The target is a PH domain-containing protein from Streptomycetaceae.

Target sequence: MSDSPTTPAEIDAWLLALIAFDVIHDAAQGPNGTWIVRRTSDARPEVLHTPDKAADFVARMQLATRRTALRDAA

Starting minibinder sequence: MSKEEKLEILNKAVLFVYKNKGISALLIYAIFLLAIDMIFADESLEKVLKIFKELREVYEKELKKNPNISQVSLAKYFYQFLKERINQ

Backbone model:
């Protein structure tokens, strides 16, 4: 899909969307373009060191979301 | 996924937009694209990509009619667009 985030503003938007749908627990923007994310309330924080890494994370969460929905549909 | 469950996801996206004033068009778009991923997960990737393209066309059409369209109005158009496809 051609809608993958490439800018920090796009990444922020997608992380908030993932939180809104409970795909991830929370996210915080750190200094120097980093993001700290947790997949569940008891998960260890993951640090996304660059926008490219954050975009990768968003793409993986989108894919995981689709896989979960497919299992529920089967 | 049942039609009721799909509508719950769609309603969640709309409610988020209504509750969160002053959010960017980027966030609105991301919310509804994620909803499409969930609702139409049982469809082929080609069909899902077509739905994404059609949603983008709705966005561009409504912006052309009213460049100052509010986020609430935009969410209403996205809601109607997706509800029609859920009921098909």
């Amino acid at each position: 899909m051609s809608d993958s985030p490439t800018t920090p503003a796009e990444i922020d938007a997608w992380l908030l969307a993932l939180i809104a749908f409970d795909v991830i627990h929370d996210a915080a923007q750190g200094p120097n373009g980093t993001w700290i994310v947790r997949r569940t309330s008891d998960a260890r924080p993951e640090v996304l060191h660059t926008p490219d890494k954050a975009a990768d994370f968003v793409a993986r969460m989108q894919l995981a979301t689709r896989r979960t929905a497919l299992r529920d549909a089967a | 996924m049942s039609k009721e469950e799909k509508l719950e996801i769609l309603n969640k996206a709309v409610l988020f937009v209504y509750k969160n004033k002053g959010i960017s068009a980027l966030l609105i778009y991301a919310i509804f694209l994620l909803a499409i991923d969930m609702i139409f997960a049982d469809e082929s990737l080609e069909k899902v990509l077509k739905i994404f393209k059609e949603l983008r066309e709705v966005y561009e059409k409504e912006l052309k009619k009213n460049p100052n369209i509010s986020q609430v109005s935009l969410a209403k158009y996205f809601y109607q667009f997706l509800k029609e496809r859920i009921n098909q």

Every structure and effect described here comes from computer prediction, and none has been measured.

Problem: The first trial takes the starting design as the reference, meaning the best design so far. What does Ala30→Val/Ile31→Tyr do to this binder?

Solution: The pair is predicted to weaken binding greatly, so the reference stays. In helix 2, Ala30 rests against target Trp14, and Ile31 against target Ala17 and Phe21. The variant has no reliable bound arrangement. Either larger side chain may crowd this close fit.

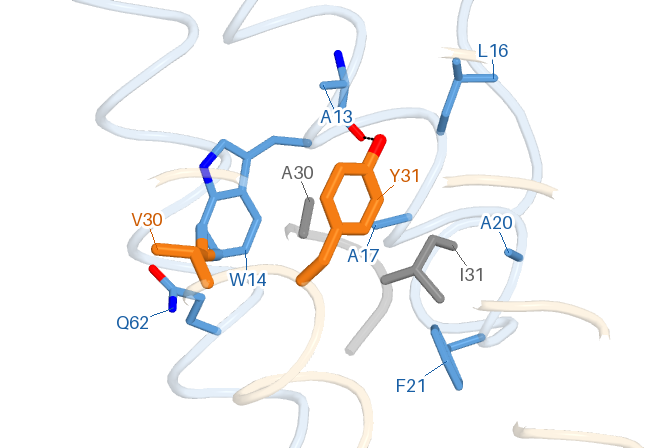
Ala30→Val/Ile31→Tyr near target Trp14, Ala17 and Phe21, with old side chains gray, new ones orange and target residues blue. The close-ups each come from a single predicted structure, whose polar contacts are dashed; the text counts only contacts that most of the models share.

Problem: How does Leu49→Glu, in binder helix 3, compare?

Solution: It is predicted to strengthen binding and becomes the reference. Leu49 touched target Met1, whereas glutamate has no lasting partner. Binder Phe52 also leaves Met1, while Leu34 gains target Thr65 and Ala41 gains target Arg66. Releasing the target's tip may let the binder settle against its helices.

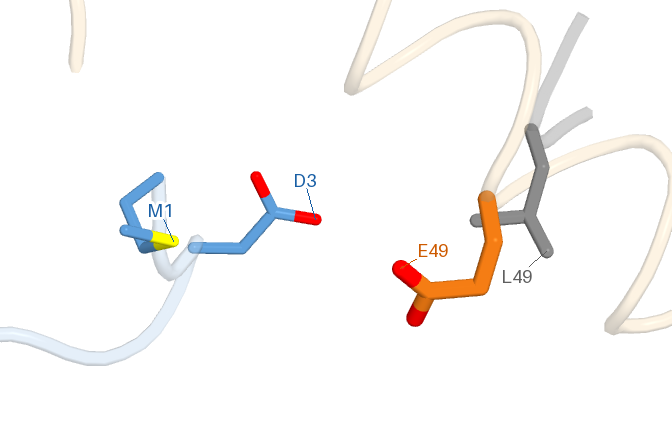
Leu49→Glu with target Met1 and Asp3.

Problem: What follows from Leu34→Ile/Asp37→Glu in binder helix 2?

Solution: Predicted binding weakens sharply, and both changes are dropped. Isoleucine keeps leucine's contacts with target Trp14, Ala17, Leu18 and Phe21 but loses Thr65. Asp37 hydrogen-bonded to target Gln62 and lay against Arg66, while the longer glutamate only grazes them. Shape and reach seem to matter even when chemistry is conserved, though the two effects cannot be separated.

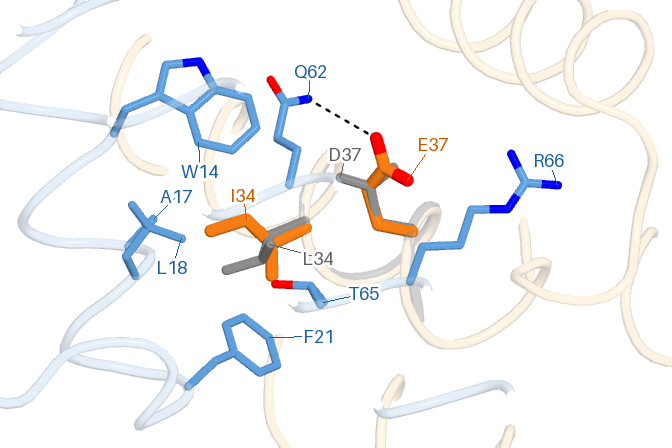
Leu34→Ile/Asp37→Glu with target Trp14, Phe21, Gln62, Thr65 and Arg66.

Problem: What happens with Ile9→Tyr/Arg56→Tyr?

Solution: A large weakening of binding is predicted, leaving the reference in place. Binder Ile9, in helix 1, only brushed target Phe21, while Arg56, in helix 3, formed a salt bridge with target Asp3. The variant cannot be placed with confidence. Tyrosine lacks the charge for that bridge, but bulk at position 9 could also contribute.

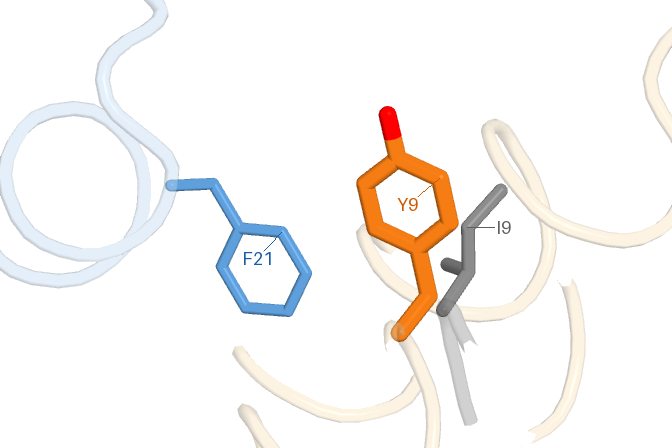
Ile9→Tyr with target Phe21.

Problem: How does the binder respond to Ala13→Tyr/Ala41→Trp?

Solution: The changes are predicted to weaken binding severely and are discarded. Binder Ala13, in helix 1, just reached target Phe21. Ala41, in a loop, nestled against target Arg66, Ala69 and Leu70, with a backbone hydrogen bond to Arg66. No dependable complex emerges, perhaps because one or both sites lack room for a ring.

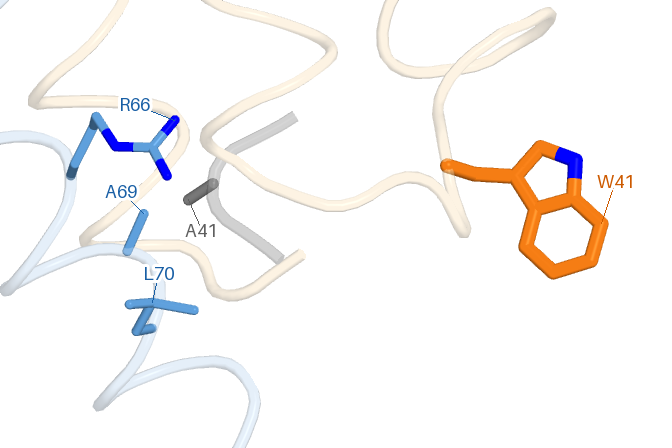
Ala41→Trp laid onto the earlier design's pose, with target Arg66, Ala69 and Leu70.

Problem: What is the effect of Ile9→Glu/Arg56→Met?

Solution: Binding is predicted to weaken greatly, and the reference stands. The binder's position becomes uncertain. Methionine cannot replace arginine's salt bridge to target Asp3, and glutamate puts a charge where Ile9 skimmed target Phe21. Both trials at these positions remove the bridge, but neither isolates it.

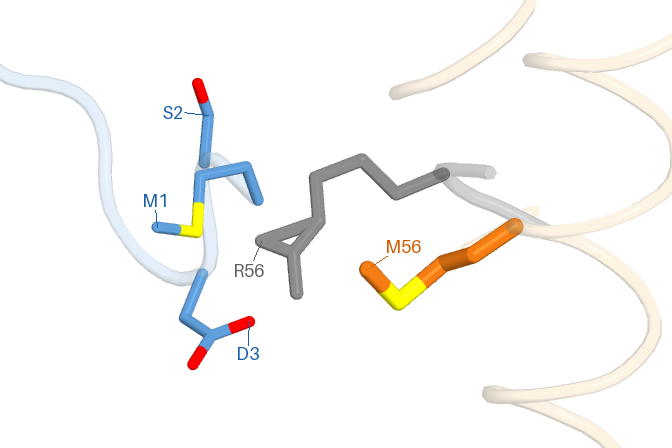
Arg56→Met with target Met1, Ser2 and Asp3.

Problem: What does Leu26→Ala do in binder helix 2?

Solution: This single change is predicted to weaken binding drastically and is not kept. Leucine lay against target Ala9 and Glu10, and with alanine no convincing complex forms. A lone methyl group probably cannot supply the same nonpolar cover.

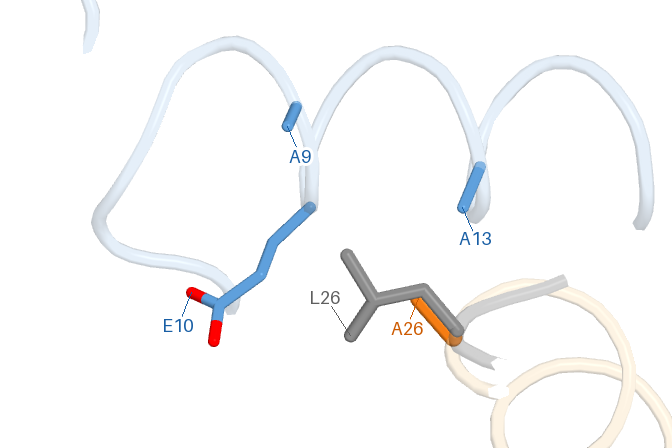
Leu26→Ala with target Ala9, Glu10 and Ala13.

Problem: And Leu26→Glu at the same position?

Solution: It too is predicted to weaken binding greatly, so leucine stays. Again the binder finds no reliable placement. Glutamate has the length to reach target Ala9 and Glu10 but may be repelled by the latter. Together, the two trials suggest a need for a sizeable hydrophobic side chain.

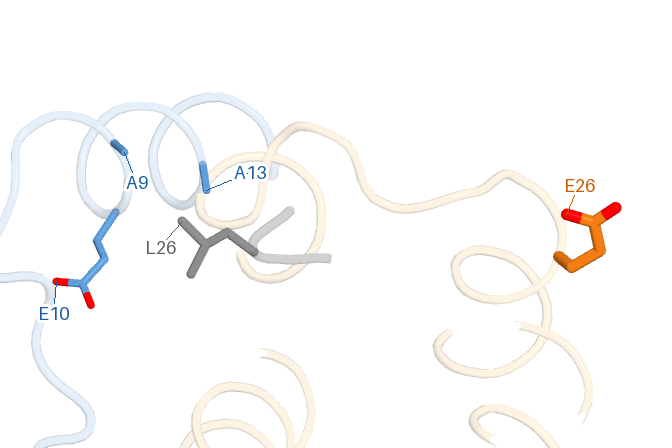
Leu26→Glu laid onto the earlier design's pose, with target Ala9, Glu10 and Ala13.

Problem: How does Leu34→Pro fare?

Solution: Predicted binding weakens steeply, and the change is rejected. Binder Leu34 touched target Trp14, Ala17, Leu18, Phe21 and Thr65, whereas the proline variant has no trustworthy bound position. Proline is shorter and lacks a backbone amide hydrogen, so it probably both underfills the site and strains helix 2.

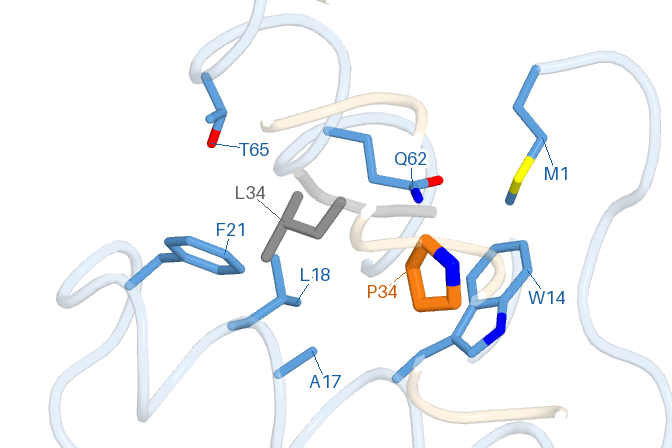
Leu34→Pro with target Trp14, Ala17, Leu18, Phe21 and Thr65.

Problem: What about Leu33→Val, one position earlier in the binder?

Solution: Binding is predicted to stay about the same, and the reference keeps leucine. Both side chains touch target Trp14, so the smaller hydrophobic group appears sufficient here.

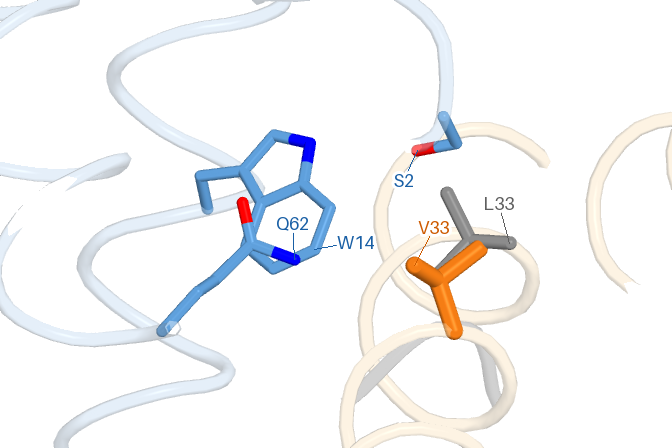
Leu33→Val with target Ser2, Trp14 and Gln62.

Problem: Where does Leu27→Gln/Glu60→Lys leave the binder?

Solution: The pair is predicted to strengthen binding and enters the reference. In helix 2, glutamine retains leucine's contacts with target Ala13 and Leu16 but gives up Ala17. Position 60, in helix 3, has no steady partner before or after. Binder Ile9 and Ala13 now meet target Phe21, and Phe16 meets target Leu16, while Asp37 and Ala41 lose packing against target Arg66. Closer seating of helix 1 may explain the gain, but neither change can be credited alone.

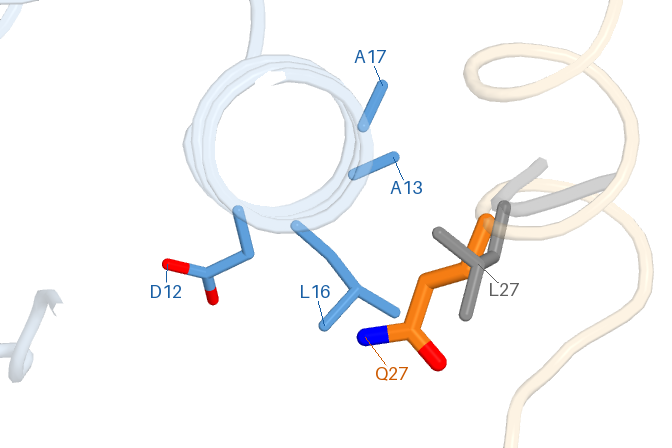
Leu27→Gln with target Asp12, Ala13, Leu16 and Ala17.

Problem: What comes of Glu5→Phe/Phe52→Gln?

Solution: These changes are predicted to strengthen binding, and both are carried forward. Binder Glu5, in helix 1, had no lasting contact, but phenylalanine lies against target Asp72 and Ala73. Position 52 makes no stable contact in either form. Binder Ala41 trades packing on target Ala69 for Arg66. The ring plausibly extends the interface, although glutamine may also contribute.

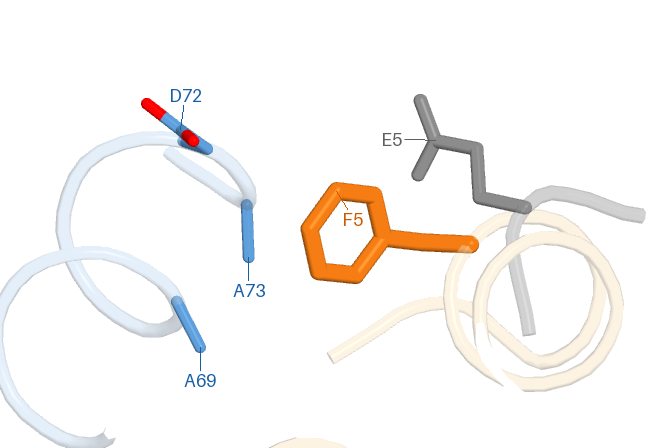
Glu5→Phe with target Ala69, Asp72 and Ala73.

Problem: How does Asp42→Phe/Val48→Phe affect the binder?

Solution: It is predicted to weaken binding and is set aside. Loop residue Asp42 hardly reached target Leu70, while Phe42 presses against Leu70 and Arg66. Position 48, in helix 3, only grazes target Arg66 either way. However, binder Ala35 loses target Phe21 and Ala41 loses Leu70, so the added bulk may displace existing contacts.

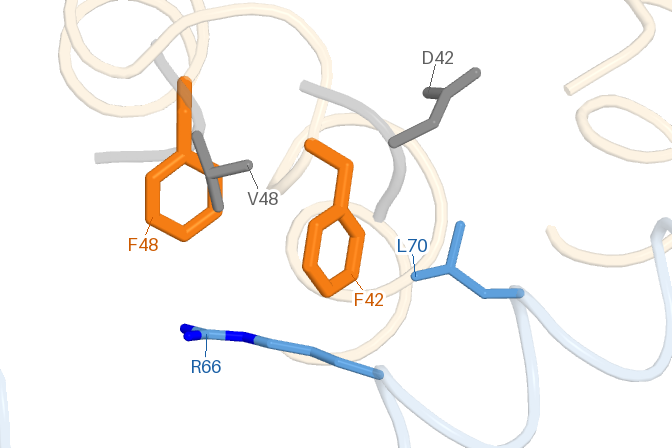
Asp42→Phe/Val48→Phe with target Arg66 and Leu70.

Problem: What does Leu45→Asp do in binder helix 3?

Solution: Predicted binding is essentially unchanged, and the reference stays. Leucine's packing against target Arg66 gives way to a salt bridge with it. Arginine offers both a hydrocarbon stem and a charged tip, and the two interactions seem about equally useful here.

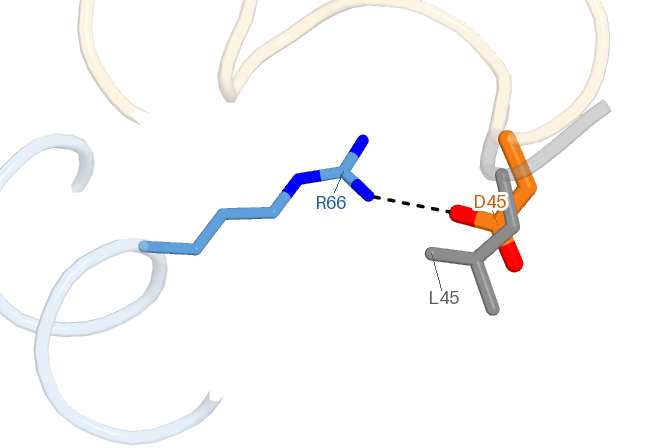
Leu45→Asp with target Arg66.

Problem: What results from Phe16→Val/Leu34→Pro?

Solution: The combination is predicted to weaken binding and is not adopted. In helix 1, valine keeps phenylalanine's contact with target Ala20 but loses Leu16. Pro34 retains target Trp14, Ala17 and Phe21 while losing Leu18, Gln62 and Thr65. Binder Ile9, Ile23 and Ala30 also shed contacts, though Asp37 and Leu45 gain some. Thinner hydrophobic packing is a likely cause, but the contacts do not explain why proline fared worse in its earlier trial.

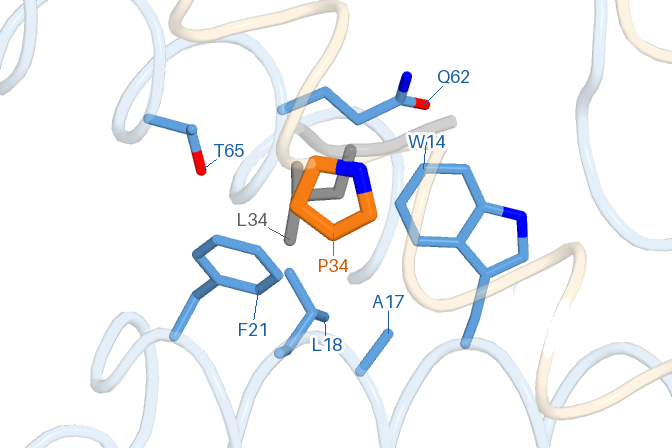
Leu34→Pro with target Trp14, Ala17, Leu18, Phe21, Gln62 and Thr65.

Problem: How does the binder fare with Ala13→Lys/Ala35→Met?

Solution: The prediction is that binding weakens, so both alanines remain. Lys13 in helix 1 and Met35 in helix 2 still touch target Phe21, binder Leu10 joins them, and lysine adds a salt bridge to target Asp22. Yet binder Met1 and Phe5 lose target Ala73, and Phe5 also loses Asp72. The longer side chains may lever the start of helix 1 away.

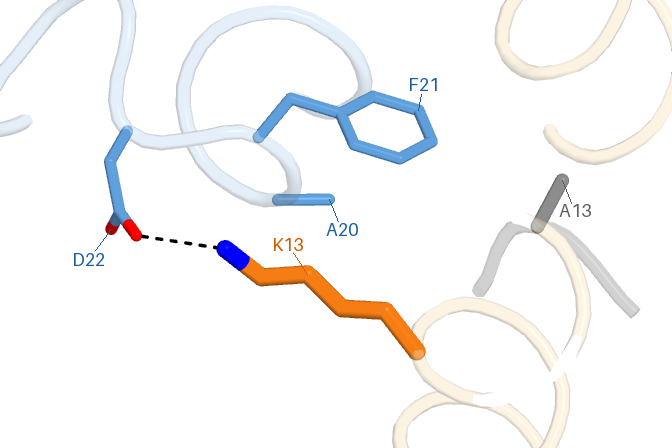
Ala13→Lys with target Ala20, Phe21 and Asp22, the old binder laid onto the new pose.

Problem: What does Ala41→Asp do in the binder's loop?

Solution: It is predicted to weaken binding greatly, and the reference holds. Alanine touched target Arg66 and Leu70 and made a backbone hydrogen bond to Arg66. Aspartate touches only target Ala69, forming no salt bridge despite the nearby arginine. Binder Met1 and Phe5 also lose their hold on the target's end. As the tryptophan trial hinted, this site seems to suit a small, nonpolar residue.

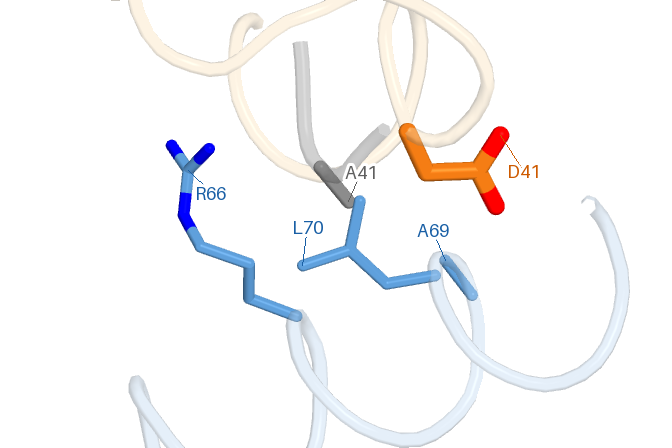
Ala41→Asp with target Arg66, Ala69 and Leu70.

The best design overall carries Glu5→Phe/Leu27→Gln/Leu49→Glu/Phe52→Gln/Glu60→Lys. It has a confidently modelled interface and is predicted to bind far more strongly than the start.

Final sequence: MSKEFKLEILNKAVLFVYKNKGISALQIYAIFLLAIDMIFADESLEKVEKIQKELREVYKKELKKNPNISQVSLAKYFYQFLKERINQ

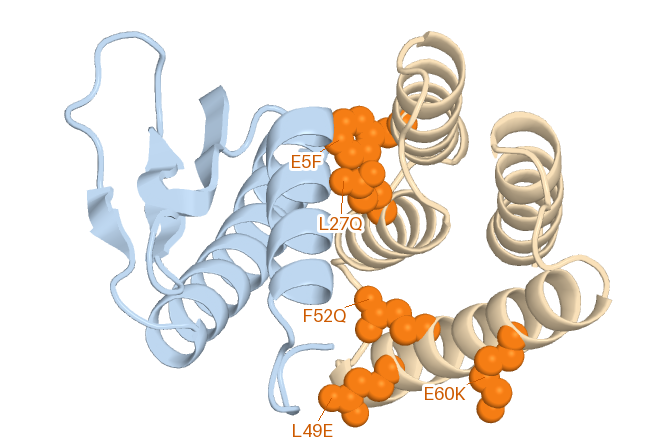
The whole final complex, with the target pale blue, the binder pale orange and side chains that differ from the start as orange spheres.

The predictions favor a closely fitted hydrophobic face along the target helix from Ala9 to Phe21. Binder Leu26 and Leu34 carry it, with Phe16, Ile31, Met38 and alanines at 13, 30 and 35 filling in, while position 33 accepts leucine or valine. Toward the target's far end, they favor a small Ala41 beside Arg66 and Leu70 and, on paired evidence, Phe5 against Asp72 and Ala73.

Among polar groups, the favored design keeps binder Lys12 paired with target Asp22 and Asp37 with target Gln62, and it retains Arg56. Position 45 takes leucine or aspartate, position 27 accommodates glutamine, and position 49 does better as glutamate than leucine.

The predictions argue against shrinking or charging position 26, proline at 34, aspartate at 41 and, less certainly, enlarging the small interface residues. A new contact or salt bridge is not favored when it comes at the cost of existing packing.